# Editing a nanobody against an EGF-like domain-containing protein

The target is an EGF-like domain-containing protein from Bacteroidota, and the sequence here may be just one domain of it. The site is a patch of strands and neighbouring loops.

Target sequence: MSLSMALLMGMIACQRPAERACNPPCRYDAPCIDGACQCPLPFEGTSCESDARDRFTGTWEGRRRCGGIRSGLRYTIWRHDSLLLFMNIAGSFYGSAEETLQIRLLDPYQIQIPPQILRDTPLYVSGYGEQRRDSLILRLQVQGGANRIDTCYWDLKKR

Starting nanobody: QVQLVESGGGLVQAGGSLRLSCAVSGRTFSIILMGWFRQAPGKEREFVATIIWKGGSTLYADSVKGRFTISRDTAKNMVFLQMNSLKIEDTALYYCAVRTDSSVRIVTLAEYYAYWGQGTQVTVSS

Backbone model:
């Protein structure tokens, strides 16, 4: 009785919880802090077992607005072979020509389209995208020659 | 297959101007685009400007837009960087670089430039 009372008072005043291990262990040498894996991008999940890029990979369909609207456009996204934060996106981005662009994961739900060139024209494209539930929203700026800038918008659904 | 030599660096007061040159030799007909990068002490090499060789279209980093101008002379195989309104934070080793391969289209990533010069130092003082 008295030992239990003394232990309760001592434990309340000075007690600290033990640091919890991560079980299963964190993948990719991610730090374990108080039972929570600190997963480096692009990895996520309880043990860093998932890849945030997979939120974007697959086939997407929808519409593009560059002044006028085009519907029924299809895009395919897949992981980059060697660059961990990068993916490829293939489809028509400006005009009718098919292109493959590289995109970079910024956080689990946002991507950058880093400044890059289009194959068939002396044009630069750059922009951003966001995945929201089952939608992918893209915004790209198109730049060629002096001061010509066009801004295009996509609203895509996963297929 | 391509050699690059930068020149025109030096010491300049803040608000001043410098013009960098890059002479290109070797298999120059294969050039897709040229760029300028810079590296300050203790920092990673960062993109400054690029020019598409045939079309002449330019792109600038936000930090230099409106102050720096990239240009080229295809007959002389030269690229230039006119730097105006220089700031202390523009102090860096400036590199000229060439891309001869279009398989990766991102222009701001240094690792996709095949050929590099040795650099020219730009120092901006107050």
């Amino acid at each position: 009785m008295s030992l239990s009372m003394a232990l309760l008072m001592g434990m309340i005043a000075c007690q600290r919880p033990a640091e919890r291990a991560c079980n299963p262990p964190c993948r990719y040498d991610a730090p374990c802090i108080d039972g929570a894996c600190q997963c480096p991008l692009p990895f996520e999940g309880t043990s860093c077992e998932s890849d945030a890029r997979d939120r974007f990979t697959g086939t997407w369909e929808g519409r593009r607005r560059c002044g006028g609207i085009r519907s029924g456009l299809r895009y395919t996204i897949w992981r980059h072979d060697s660059l961990l934060l990068f993916m490829n996106i293939a489809g028509s981005f400006y005009g009718s020509a098919e292109e493959t662009l590289q995109i970079r994961l910024l956080d689990p739900y946002q991507i950058q389209i880093p400044p890059q060139i289009l194959r068939d024209t002396p044009l630069y494209v750059s922009g951003y995208g966001e995945q929201r539930r089952d939608s992918l929203i893209l915004r790209l700026q198109v730049q060629g020659g002096a001061n010509r800038i066009d801004t295009c918008y996509w609203d895509l659904k996963k297929r | 297959q391509v050699q690059l030599v930068e020149s025109g660096g030096g010491l300049v007061q803040a608000g001043g101007s410098l013009r960098l040159s890059c002479a290109v030799s070797g298999r120059t007909f294969s050039i897709i685009l040229m760029g300028w990068f810079r590296q300050a002490p203790g920092k990673e090499r960062e993109f400054v400007a690029t020019i598409i060789w045939k079309g002449g279209s330019t792109l600038y980093a936000d930090s230099v837009k409106g102050r720096f101008t990239i240009s080229r002379d295809t007959a002389k195989n030269m690229v230039f960087l006119q730097m105006n309104s220089l700031k202390i934070e523009d102090t860096a080793l400036y590199y000229c670089a060439v891309r001869t391969d279009s398989s990766v289209r991102i222009v701001t990533l240094a690792e996709y430039y095949a050929y590099w010069g040795q650099g020219t130092q730009v120092t901006v003082s107050s």

Numbering runs sequentially along each chain, without an antibody scheme. Residues belong to the nanobody unless labelled as the target's. Each mutant is compared with the parent, the best design so far. All structures and outcomes here are computed, not measured.

## 1. L59Y and I106L

Q: L59 in CDR2 rests against target P115 and Y124, and I106 in CDR3 against target F86, Q102, P114 and Q116. Is the L59Y/I106L mutant predicted to bind more strongly?

A: No, far more weakly, with no reliable binding pose. Tyrosine adds bulk and leucine moves a branch point, so either could spoil a close fit. The parent stays.

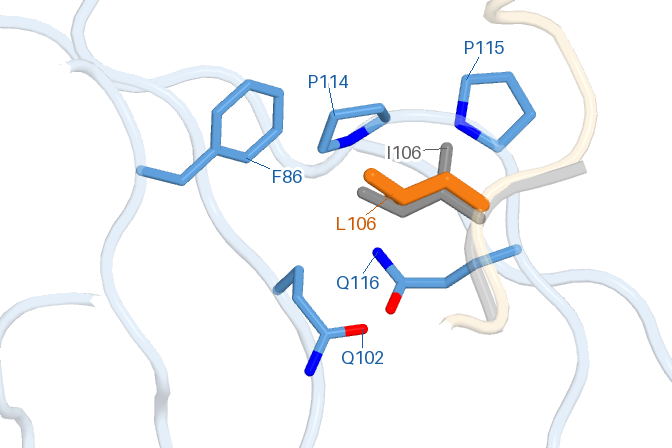
I106L beside target F86, Q102, P114, P115 and Q116, with the old side chain gray, the new one orange and target residues blue. Dashes in these pictures mark polar contacts in a single prediction; the discussion ignores those that don't recur across predictions.

## 2. T50V and T58S

Q: In CDR2, T50 touches target Y124, and T58's backbone hydrogen-bonds to target Q143. Would ordering T50V/T58S give me a better predicted binder?

A: No, an equivalent one. V50 keeps the Y124 contact, probably because valine is shaped like threonine. S58 only grazes target Y124 and Q143. Neither edit is kept.

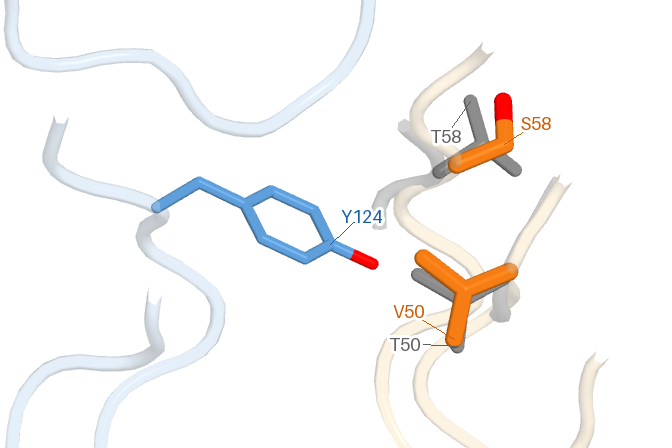
T58S and T50V near target Y124.

## 3. T50W and V107W

Q: T50 and CDR3's V107 both touch target Y124. V107 also meets target Q116 and pairs backbones with target P115. What happens to predicted binding with T50W/V107W?

A: It gets far weaker, and the model cannot place the nanobody with confidence. Two tryptophans probably overcrowd the space around Y124. Both are dropped.

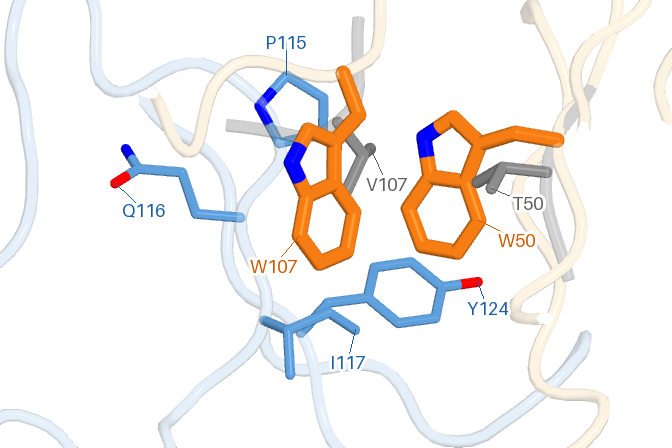
V107W and T50W with target P115, Q116, I117 and Y124.

## 4. V104P

Q: V104 in CDR3 just brushes target Q102. Where does V104P land relative to the parent in predicted binding?

A: Above it, so V104P is carried forward. P104 also just brushes Q102, and S57 loses a hydrogen bond to the backbone of target P122, so contacts don't explain the gain. Proline may stiffen the loop in a useful shape.

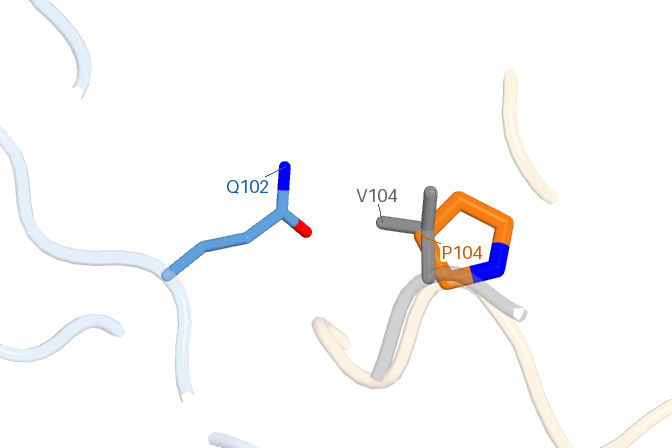
V104P next to target Q102.

## 5. L33M, P104L and T108D

Q: L33 in CDR1 lies against target I117. In CDR3, P104 skims target Q102 and T108 leans on target P115. With L33M/P104L/T108D, would predicted binding suffer?

A: Yes, badly, and no convincing pose emerges. Losing proline's rigidity or putting a charge against the nonpolar ring of P115 could be responsible, as could the methionine. The parent stays.

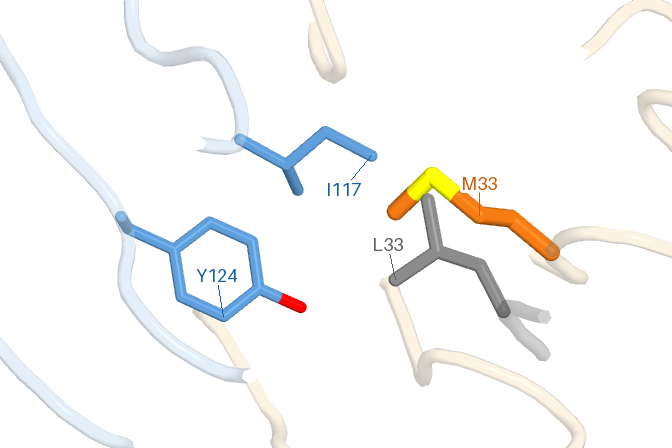
L33M with target I117 and Y124.

## 6. S57H and S103G

Q: S57 in CDR2 touches target Y124 and hydrogen-bonds to it through its own backbone. S103 in CDR3 has no lasting target contact. Is predicted binding better after S57H/S103G, or not?

A: Not better; unchanged. H57 keeps the Y124 contacts and reaches target G144, while G103 stays clear. T58 loses its bond to target Q143, perhaps cancelling any gain. Neither edit is kept.

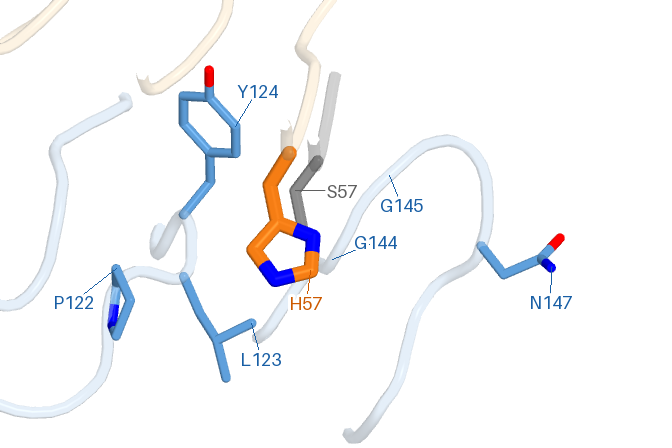
S57H among target P122, L123, Y124, G144, G145 and N147.

## 7. K54S and G55H

Q: Neither K54 nor G55 in CDR2 touches the target consistently. Is the K54S/G55H mutant a stronger predicted binder?

A: Yes, stronger, and it becomes the parent. H55 hydrogen-bonds to the backbone of target P122 and lies against target G144 and G145, while S54 grazes P122. T50 gains a hydrogen bond to target Y124, and S57 gains bonds to target Q143 and N147, although CDR3 loses some contact. Glycines leave backbone exposed, which may suit a flat, polar ring, but neither edit is tested alone.

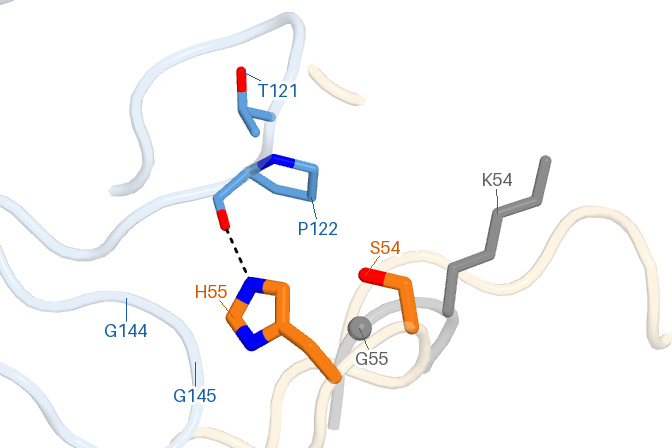
G55H and K54S with target T121, P122, G144 and G145.

## 8. L33G, T58Q and I106Q

Q: L33 now touches target Y124, T58 hydrogen-bonds to target Q143 and N147, and I106 nestles against target F86, Q102 and P114. Would ordering L33G/T58Q/I106Q give me a better predicted binder?

A: No, a far worse one, without a trustworthy pose. Removing two hydrophobic side chains probably costs packing, and glutamine may be too long for T58's bonds. All are dropped.

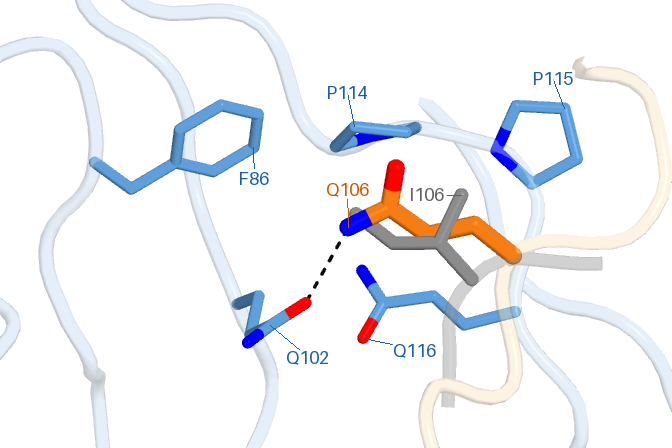
I106Q beside target F86, Q102, P114, P115 and Q116.

## 9. S57H

Q: S57 now hydrogen-bonds to target Y124, Q143, N147 and the backbone of G144. What happens to predicted binding with S57H alone?

A: It gets weaker, so serine stays. H57 loses the Q143 and N147 bonds and bonds to the backbone of target P122, while H55 loses that same bond and its contact with target G144 and G145. The histidines seem to compete for one spot.

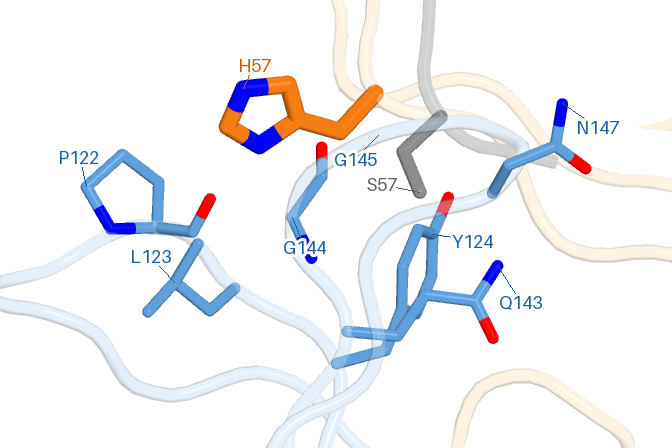
S57H with target P122, Y124, Q143, G144, G145 and N147.

## 10. R105S

Q: R105 in CDR3 makes only glancing contact with target Q102, P115, Q116 and I117. Where does R105S land against the parent in predicted binding?

A: Below it, and the edit is set aside. S105 makes the same faint contacts, while T58 loses a hydrogen bond to target N147. The local contacts offer no clear explanation.

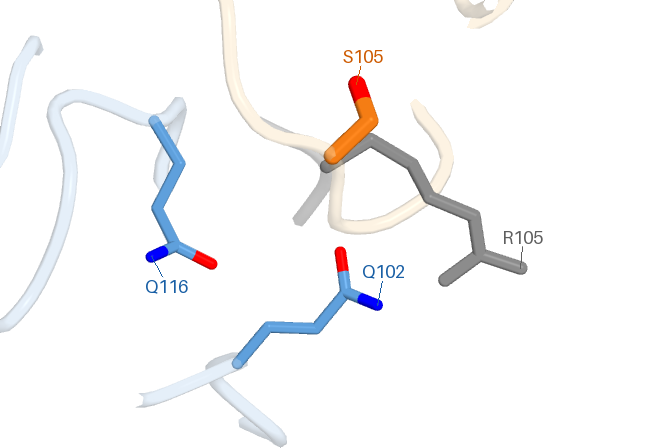
R105S near target Q102 and Q116.

## 11. R99L, D101S and R105S

Q: In CDR3, R99 grazes target I117, D101 has no stable contact, and R105 skims the target around Q116. With R99L/D101S/R105S, would predicted binding suffer?

A: No, it would improve, and all three are carried forward. S105 pairs backbones with target I117, S101 brushes target R119, and L99 makes no lasting contact. I52, P104 and I106 gain contact with target I117, Q102 and Q116, respectively. Since R105S alone is unfavorable, the gain needs one or both companions. Removing these charges together may let the loop settle closer.

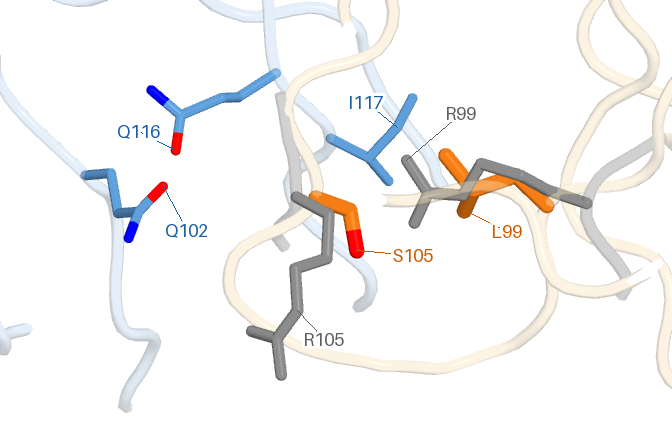
R105S and R99L with target Q102, Q116 and I117.

## 12. I52E, S103A and T108E

Q: I52 in CDR2 sits among target I117, P122, L123 and Y124. S103 grazes target T100 and R119, and T108 touches target P115. Is predicted binding better after I52E/S103A/T108E, or not?

A: It's far worse, with no dependable pose. Glutamates against these largely nonpolar surfaces would probably shed water without finding a partner. The parent stays.

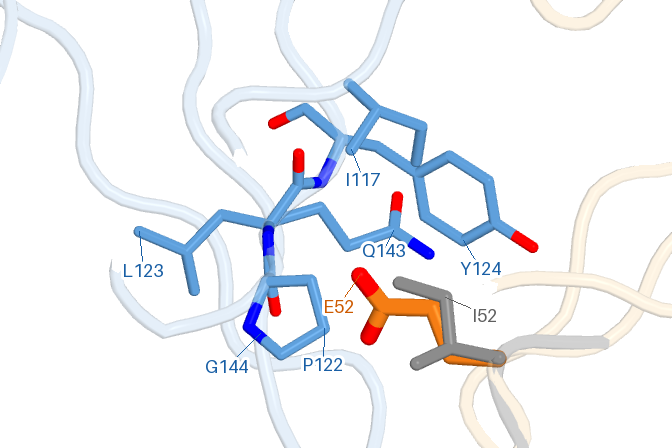
I52E, laid onto the earlier design's pose, with target I117, P122, L123 and Y124.

## 13. S57H, S102R and L109E

Q: S57 bonds to target Y124, Q143, G144 and N147. In CDR3, S102 brushes target R119 and L109 has no regular contact. Is the S57H/S102R/L109E mutant a stronger predicted binder?

A: No, it's about the same, so the parent stays. H57 again displaces H55 from target G144 and G145. R102 still just brushes R119, and E109 stays clear. New backbone hydrogen bonds from S101 and S103 to R119 may offset the disruption.

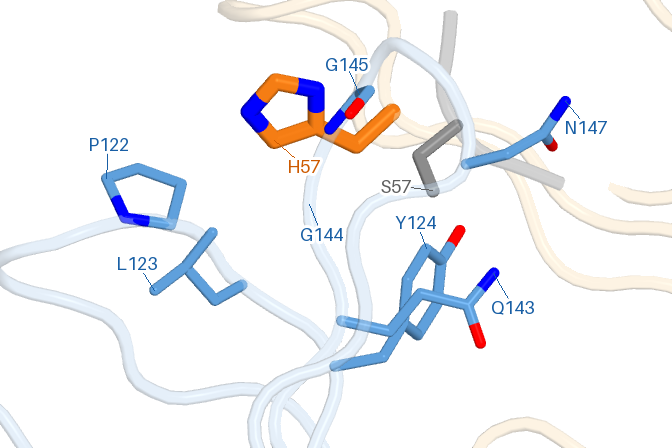
S57H among target P122, Y124, Q143, G144, G145 and N147.

## 14. L33M, I52M and I106L

Q: L33 grazes target I117 and Y124, I52 fits against both plus target P122 and L123, and I106 meets target Q102, P114 and Q116. Would ordering L33M/I52M/I106L give me a better predicted binder?

A: No, a far worse one, whose pose is uncertain. All three edits stay hydrophobic, suggesting that shape matters, though the culprit is unknown. None is kept.

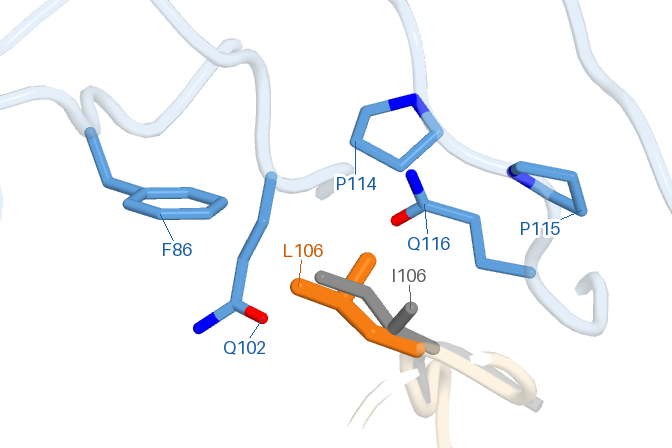
I106L with target F86, Q102, P114, P115 and Q116.

## 15. I51V, S103Q and T108R

Q: I51 in CDR2 skims target Y124, S103 skims target T100 and R119, and T108 rests on target P115. What happens to predicted binding with I51V/S103Q/T108R?

A: It gets far weaker, and the parent stays. V51 and R108 keep their predecessors' contacts, while Q103 drifts from the target. T58 loses a bond to target N147, and V107 loses contact with target I117. These modest changes hardly explain so large a drop.

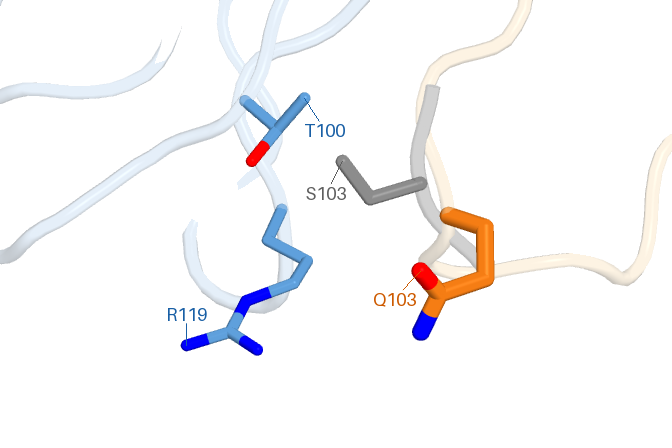
S103Q near target T100 and R119.

## What this target wants

The best design is mutant 11, carrying K54S, G55H, R99L, D101S, V104P and R105S. It has a confidently modelled interface and is predicted to bind far better than the start.

Final nanobody: QVQLVESGGGLVQAGGSLRLSCAVSGRTFSIILMGWFRQAPGKEREFVATIIWSHGSTLYADSVKGRFTISRDTAKNMVFLQMNSLKIEDTALYYCAVLTSSSPSIVTLAEYYAYWGQGTQVTVSS

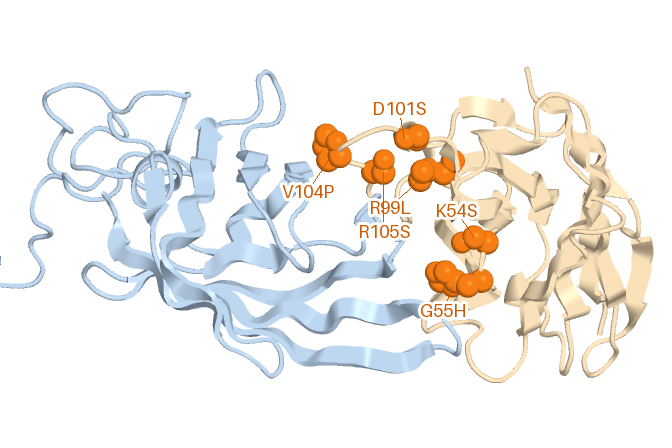
The final complex, with the target pale blue, the nanobody pale orange and side chains that differ from the start as orange spheres.

The predictions favor a close-fitting hydrophobic centre. I52, L59 and V107 surround target Y124, while I106 fits against target Q102, P114 and Q116.

In CDR2, they favor histidine at 55 against target G144 and G145, with small hydroxyl side chains at 57 and 58 bonding around target Q143 and N147. In CDR3, they favor proline at 104 and backbone pairing of S105 and V107 with target I117 and P115. Serine at 105 is favored only in the mutant that also carries L99 and S101.

They argue against a second histidine at 57, bulky aromatics around target Y124, charges at 52 or 108, and replacing I106. Apart from the histidine, these warnings come from combined edits, so the blame at any one position remains an inference.